# Fitting a minibinder to a 2'-5' RNA ligase family protein

A surface that mixes oily side chains with charged ones poses an awkward problem. A binder gains by shielding the oily patches from water, but pays for any charge it buries without a partner. That was the challenge of this site on a 2'-5' RNA ligase family protein from Maritalea.

Target sequence: MGSAVSLVARNKSARAITHLWQEVSGFETSPSMPTLNYPPHFTFAMFEHVTGAQLKRQLNEVFKRTKPVRVTFDKIKFFDVEPMVVWAAPVQVPRLLALHHEIHGQVDAAKCRANYLPGKWHPHCTLATQIDPANREAVLRYINAEIGEFDVIFNSIEIIEFSPIEVIKQWRLDL

Starting minibinder, 63 residues with three helices: LKNLTPEQRAAYDEINRKMDRYLTALMEGDGPYEARRSLMDAIEGSDIPEELKEGFLVEMILV

Every structure and change in binding described here was computed, not measured. Each design was made from the best one so far, called the parent, and all edits were to the binder.

## Phenylalanine 56 to asparagine

Phe56, in the binder's third helix, rested against the target's Glu48. In the prediction, changing it to asparagine rendered the binder far less sticky toward the target. Asn56 found no lasting partner, and binder Tyr12 lost touch with target His49. The large ring may have helped hold this region in place.

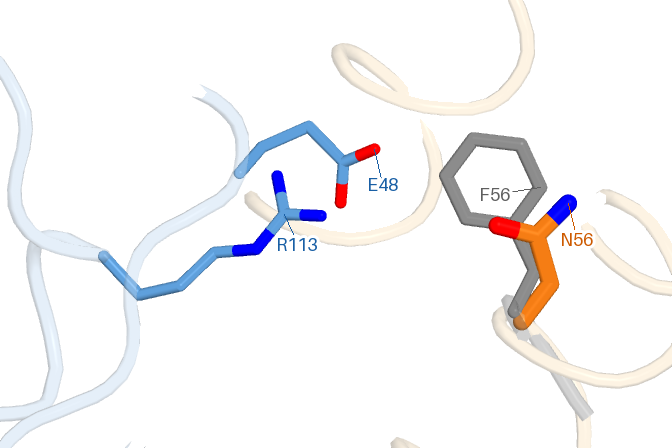
Phenylalanine 56 to asparagine, with the old side chain gray, the new one orange, and target Glu48 and Arg113 blue. In every panel, a dashed line is a polar contact in that particular model; some don't hold up in repeat predictions, and the text doesn't count them.

## Leucine 26 to glutamate and arginine 36 to glutamine

Leu26, in the binder's first helix, nestled against target Phe79, Val81 and Val85, while Arg36, in its second, touched target Pro83. With glutamate and glutamine in their places, the predicted grip was far looser than before. No reliable binding arrangement emerged. A charge on that oily patch was a plausible cause, though the edits were not separated.

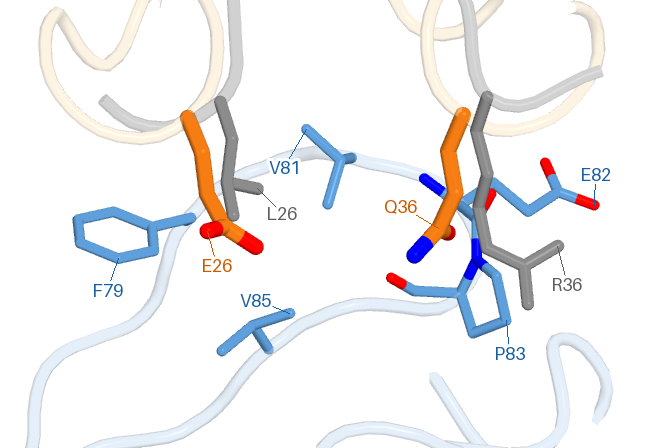
Leucine 26 to glutamate and arginine 36 to glutamine, with target Phe79, Val81, Pro83 and Val85.

## Asparagine 16 to valine and leucine 62 to arginine

The binder's Asn16, in helix one, hydrogen-bonded to target Arg113. Its Leu62, in helix three, lay among target Leu36, Met46, Ile160 and Phe162, with a backbone hydrogen bond to Thr43. Swapped into the parent, valine and arginine severely impaired predicted binding, leaving the binder's placement uncertain. Either the loss of a polar side chain or the burial of a charge could have been responsible.

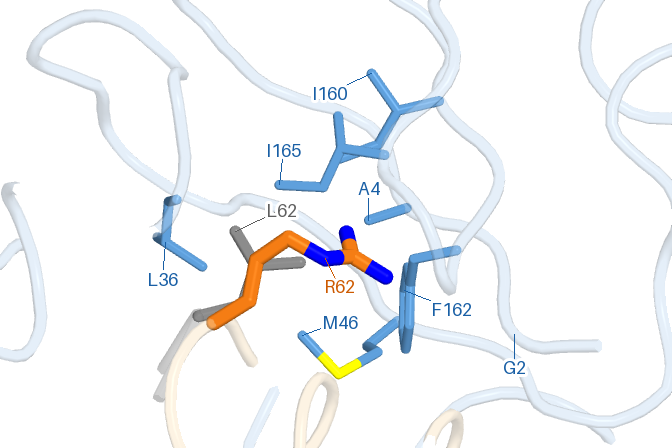
Leucine 62 to arginine, overlaid on the parent's pose, with target Leu36, Met46, Ile160 and Phe162.

## Tyrosine 33 to arginine

The binder's Tyr33, in helix two, leaned on target Glu82. From what the model said, arginine here likely enhanced binding. Arg33 formed a salt bridge with target Asp80 and touched Val81, apparently outweighing the nearby positive charge of target Arg136. Binder Arg36 also reached Val81, while binder Ile61 left target Ser32. This design became the parent.

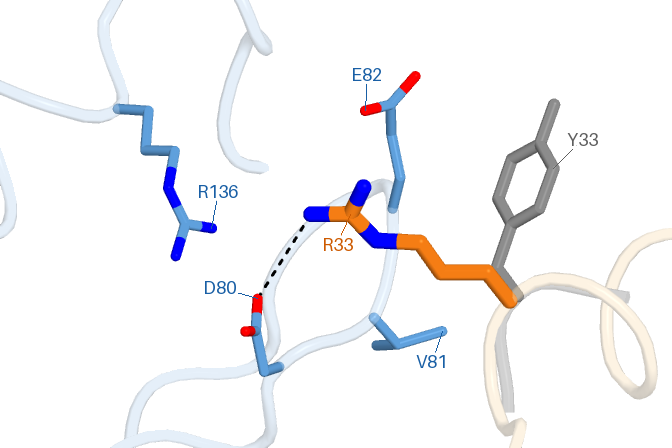
Tyrosine 33 to arginine, with target Asp80, Val81, Glu82 and Arg136.

## Leucine 26 to isoleucine

In the new parent, Leu26 touched target Phe79 and Val81. Isoleucine rendered the modelled binder less sticky. Ile26 kept Phe79 but lost Val81. Isoleucine matches leucine in size but branches closer to the backbone, so shape seemed to matter here as well as oiliness.

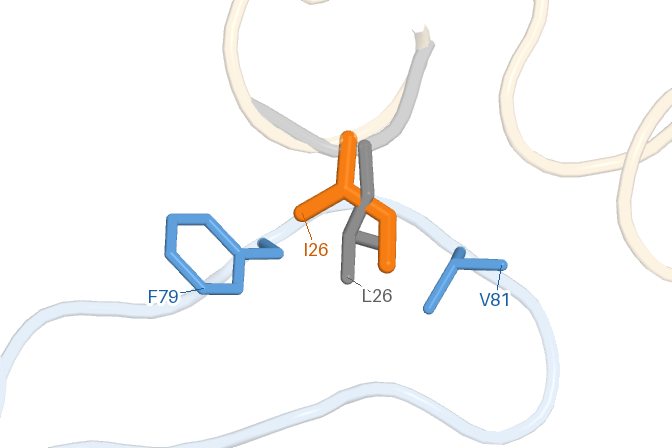
Leucine 26 to isoleucine, with target Phe79 and Val81.

## Aspartate 20 to asparagine and leucine 23 to tyrosine

On the binder's first helix, Asp20 formed a salt bridge with target Arg113, and Leu23 pressed against target Arg113 and Asn115. The computed grip of the asparagine and tyrosine variant was looser than before.

Asn20 only grazed target Arg113 and Ala114, and Tyr23 kept just Asn115. Binder Asn16 also lost its backbone hydrogen bond to Arg113, and binder Met27 left target His124. The weakened hold on Arg113 probably mattered, but neither edit could be singled out.

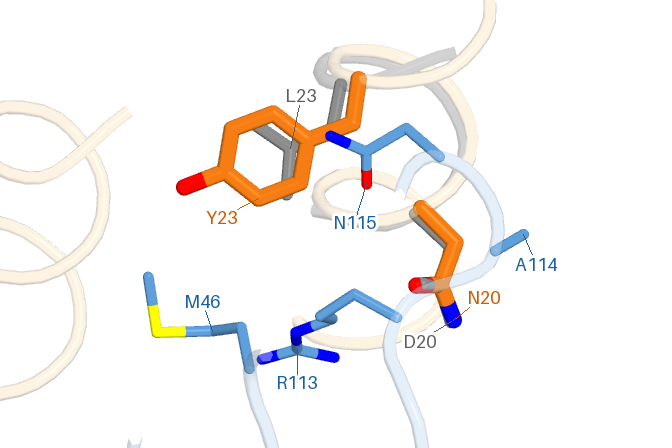
Aspartate 20 to asparagine and leucine 23 to tyrosine, with target Arg113, Ala114 and Asn115.

## Aspartate 20 to glutamate

This edit lengthened the binder's Asp20, a salt-bridge partner of target Arg113, by one carbon. Swapped into the parent, glutamate did not appreciably alter predicted binding. Glu20 kept the bridge, lay against Arg113 and hydrogen-bonded to the backbone of target Ala114, while binder Asn16 lost its backbone bond to Arg113. Charge seemed more important than length, and the parent kept aspartate.

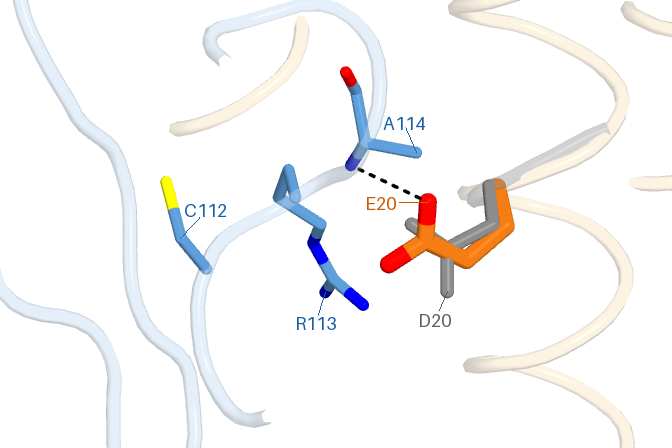
Aspartate 20 to glutamate, with target Cys112, Arg113 and Ala114.

## Arginine 33 to phenylalanine and glutamate 54 to arginine

Binder Arg33 paired with target Asp80 and touched Val81, whereas binder Glu54, in helix three, merely brushed target Ser163. According to the model, phenylalanine and arginine at these positions likely diminished binding. Phe33 lay against target Val81 and Glu82, and Arg54 remained peripheral. The missing salt bridge was the likelier cause, although the charge reversal at 54 may have contributed.

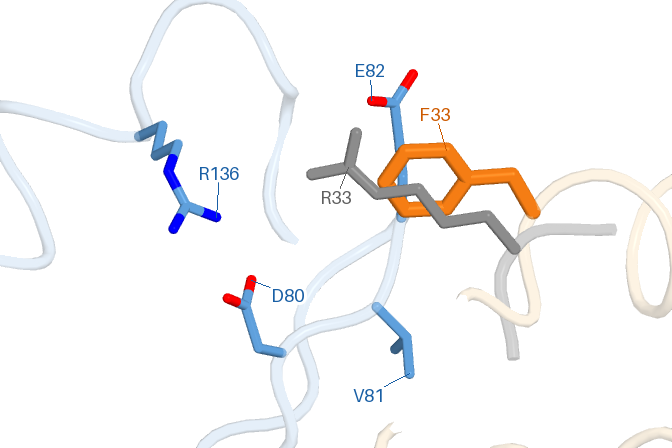
Arginine 33 to phenylalanine, with target Asp80, Val81, Glu82 and Arg136.

## Leucine 26 to lysine and phenylalanine 56 to valine

The binder's Leu26 covered target Phe79 and Val81, and its Phe56 met target Glu48. Lysine and valine together rendered the binder far less sticky in the prediction, with no dependable docking position. Both edits were suspects, since one put a charge on an oily patch and the other removed a ring whose loss had already been costly.

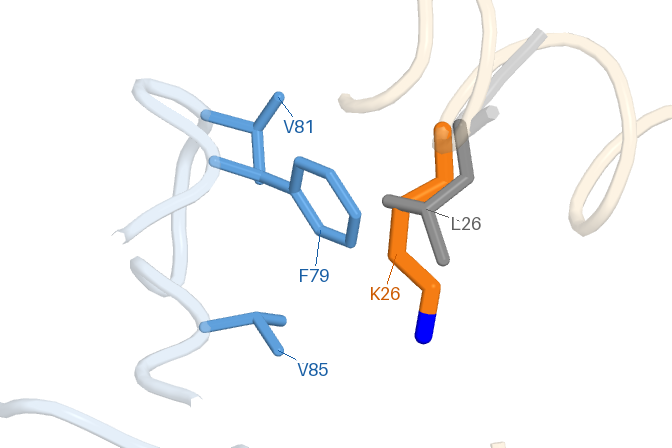
Leucine 26 to lysine, with target Phe79, Val81 and Val85.

## Methionine 27 to isoleucine and isoleucine 61 to methionine

Binder Met27, in helix one, touched target Phe79, Asn115 and His124, while binder Ile61, in helix three, touched target Leu36. With the two side chains exchanged, the predicted grip was tighter than before.

Ile27 sat against target Phe79 and His122, and Met61 reached target Ser32 as well as Leu36. Binder Phe56 eased away from target Glu48. A better fit at either edited position could have explained the gain, and both edits were carried forward.

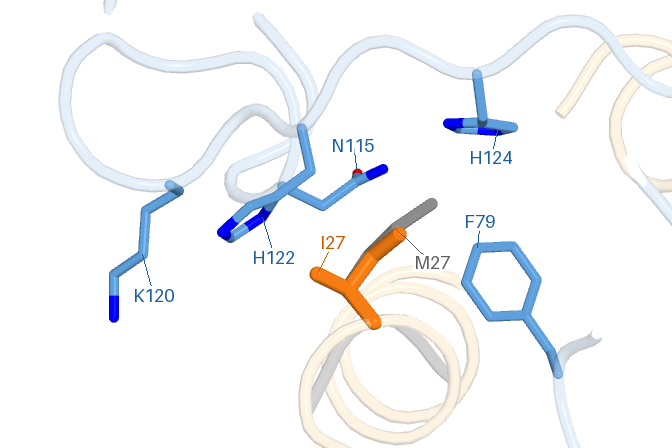
Methionine 27 to isoleucine, with target Phe79, Asn115, His122 and His124.

## Valine 58 to glutamate

The binder's Val58, in helix three, rested on target Phe162, Ser163 and Ile165. Placed in the parent, glutamate impaired computed binding. Yet Glu58 kept those neighbours and added hydrogen bonds to Ser163 and the backbone of Ile165. Binder Phe56 and Leu62 also regained target Glu48 and Leu36, respectively. Stripping water from a carboxylate in such oily surroundings may have cost more than the new contacts repaid.

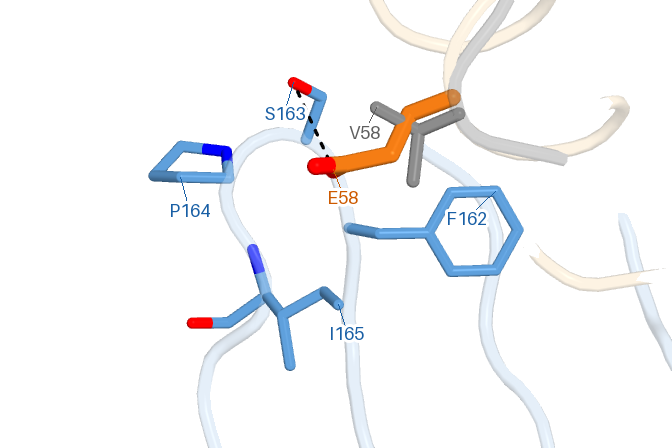
Valine 58 to glutamate, with target Phe162, Ser163 and Ile165.

## Leucine 1 to methionine

Leu1, at the binder's amino terminus, only skimmed target His49. From what the model said, methionine likely had no real effect on binding. The new side chain made no persistent contact, consistent with a position on the fringe of the interface, and it was not kept.

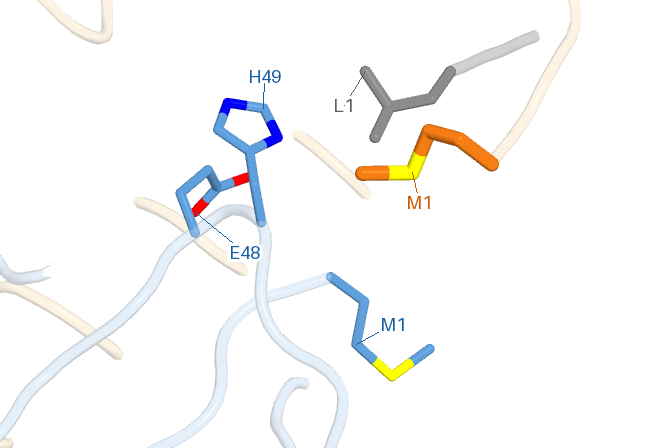
Leucine 1 to methionine, with the target's own Met1, Glu48 and His49.

## Leucine 23 to serine and glutamate 59 to leucine

Binder Leu23 lay against target Arg113 and Asn115. From helix three, binder Glu59 formed a salt bridge with that same arginine and touched target Met46 and Phe162, close to the like-charged Glu48. Serine and leucine rendered the modelled binder far less sticky, and its position could not be trusted. Removing two supports of Arg113 at once may have been too much.

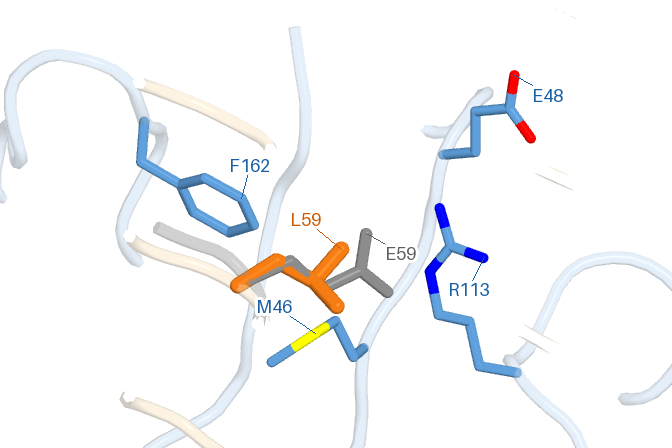
Glutamate 59 to leucine, with target Met46, Glu48, Arg113 and Phe162.

## Leucine 62 to glutamate

In this parent, Leu62 touched target Ile160 and Phe162 and made a backbone hydrogen bond to Thr43. The glutamate variant's predicted grip was far looser, and no convincing complex formed. Alongside the earlier double edit that put arginine here, this suggested a hydrophobic site inhospitable to either charge.

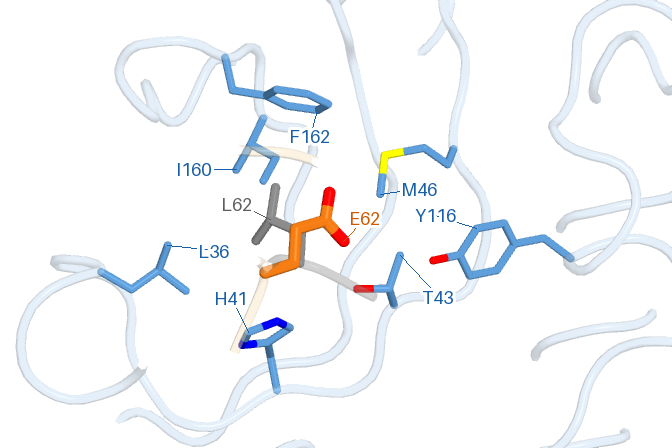
Leucine 62 to glutamate, overlaid on the parent's pose, with target Leu36, Thr43, Ile160 and Phe162.

## Phenylalanine 56 to tyrosine

By now the binder's Phe56 made only glancing contact with target Glu48 and Arg113. Swapped into the parent, tyrosine left predicted binding about the same, and it was not adopted. Tyr56 touched the same residues just as lightly. Either ring may have supported the binder's own fold, since target contacts hardly explained the earlier penalty for asparagine.

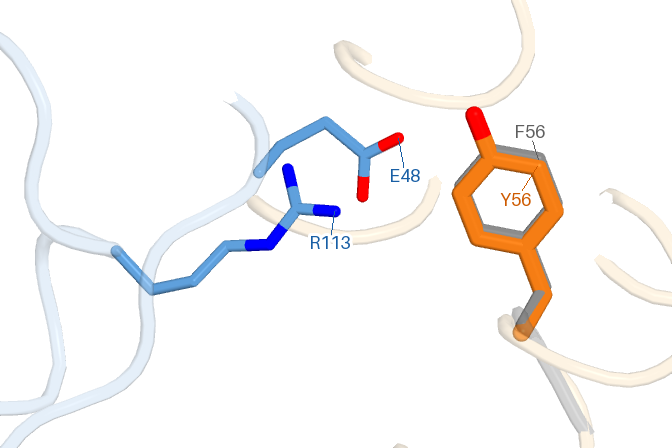
Phenylalanine 56 to tyrosine, with target Glu48 and Arg113.

## Tyrosine 12 to arginine

The binder's Tyr12, in helix one, hydrogen-bonded to target Glu48 and lay against it and His49. The model indicated that arginine likely diminished binding. Arg12 only brushed His49, while binder Asn16 picked up contact with Glu48. An opposite charge nearby did not guarantee a salt bridge.

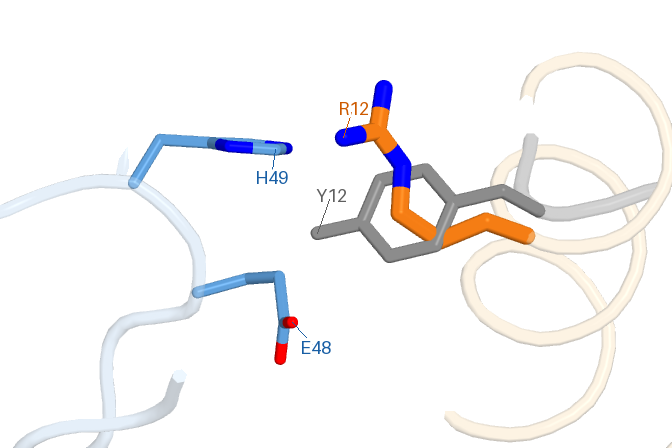
Tyrosine 12 to arginine, with target Glu48 and His49.

## Tyrosine 12 to asparagine

The same binder tyrosine, still against target Glu48 and His49, next became asparagine. In the prediction, this rendered the binder no more or less sticky. Asn12 scarcely reached Glu48, but binder Asn16 touched that residue, and binder Arg33 gained a salt bridge with target Glu82. Losing the tyrosine's contacts was thus tolerable, so arginine's penalty may have come from its own charge or length. The parent kept Tyr12.

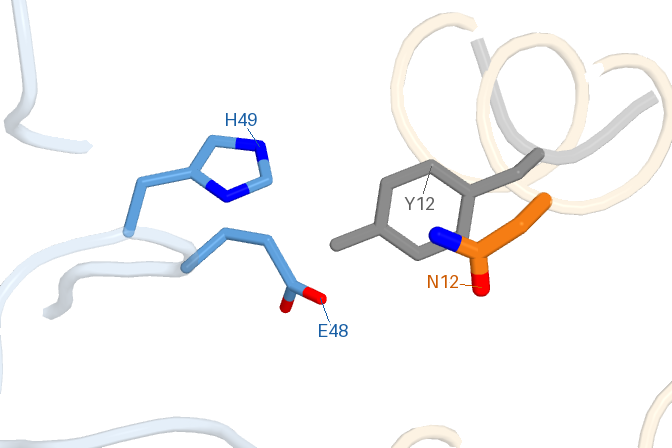
Tyrosine 12 to asparagine, with target Glu48 and His49.

## Arginine 33 to glutamate

Binder Arg33 bridged to target Asp80 and lay along Val81 and Glu82. The glutamate variant's computed grip was looser than before. Glu33 still touched Val81 and Glu82, but lost the bridge and set one negative charge beside another. Binder Arg36 also slipped off Val81. This acidic target loop appeared to prefer a positive partner.

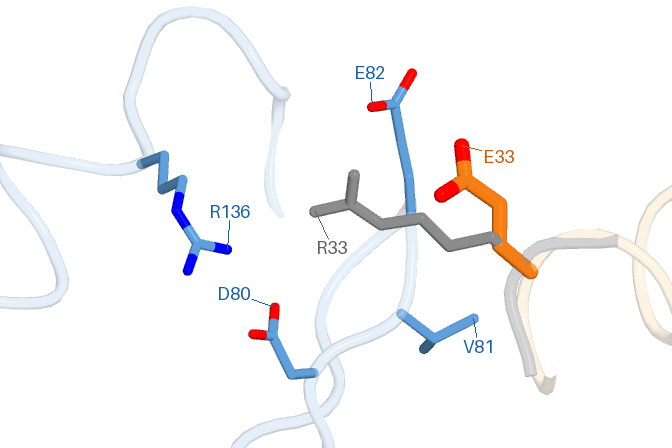
Arginine 33 to glutamate, with target Asp80, Val81, Glu82 and Arg136.

## Valine 63 to methionine

Val63, at the binder's carboxyl terminus, made a backbone hydrogen bond to target Thr126. Swapped into the parent, methionine boosted predicted binding. Met63 reached target Phe79 and made its backbone bond to His124 instead, while binder Leu62 gained target Ile165. The longer, flexible side chain probably covered oily surface beyond valine's reach. The edit was kept.

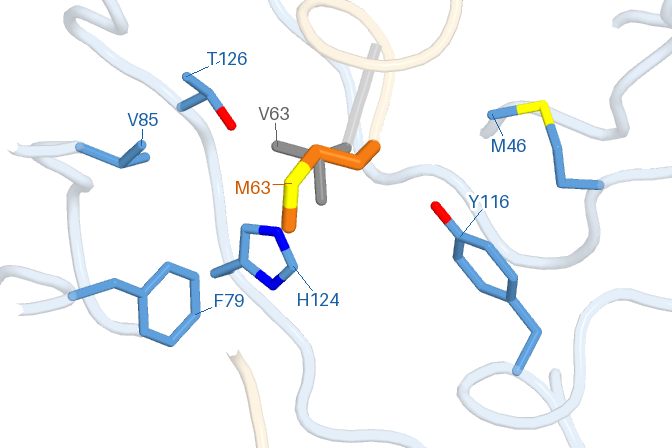
Valine 63 to methionine, with target Phe79, His124 and Thr126.

## What this target wanted

The best design combined tyrosine 33 to arginine, methionine 27 to isoleucine, isoleucine 61 to methionine and valine 63 to methionine. It was predicted to bind far better than the starting design, with a confidently modelled interface.

Final sequence: LKNLTPEQRAAYDEINRKMDRYLTALIEGDGPREARRSLMDAIEGSDIPEELKEGFLVEMMLM

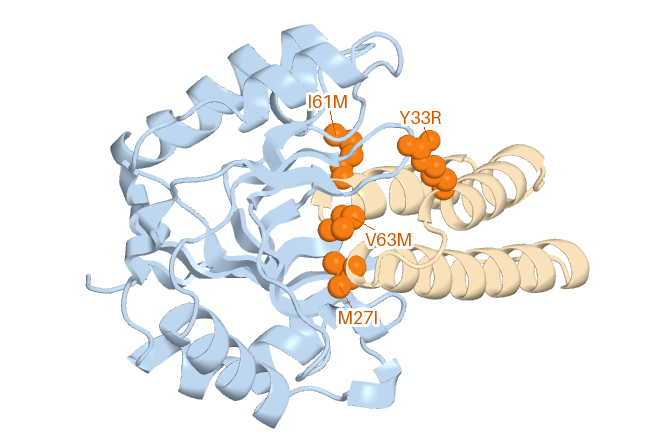
The whole final complex, with the target pale blue, the binder pale orange, and side chains that differ from the start as orange spheres.

The predictions favored two hydrophobic anchors. Binder Leu26, Ile27 and Met63 gathered around target Phe79, with leucine preferred to isoleucine at 26 and methionine to valine at 63. Binder Val58 and Leu62 covered the patch around target Phe162 and Ile165, flanked by binder Met61 on target Leu36.

Around those anchors, they favored matched charges: arginine at binder position 33 facing target Asp80 and Glu82, and a cradle for target Arg113 built from binder Asn16, Leu23, Glu59 and either acid at 20, although several of those residues were edited only in pairs. An aromatic ring suited binder position 56, while position 12 accepted tyrosine or asparagine.

The predictions argued against charges at binder positions 26, 58 and 62, glutamate at 33, arginine at 12, and dismantling the cradle around target Arg113. Even extra hydrogen bonds did not make a charge worthwhile on an oily patch.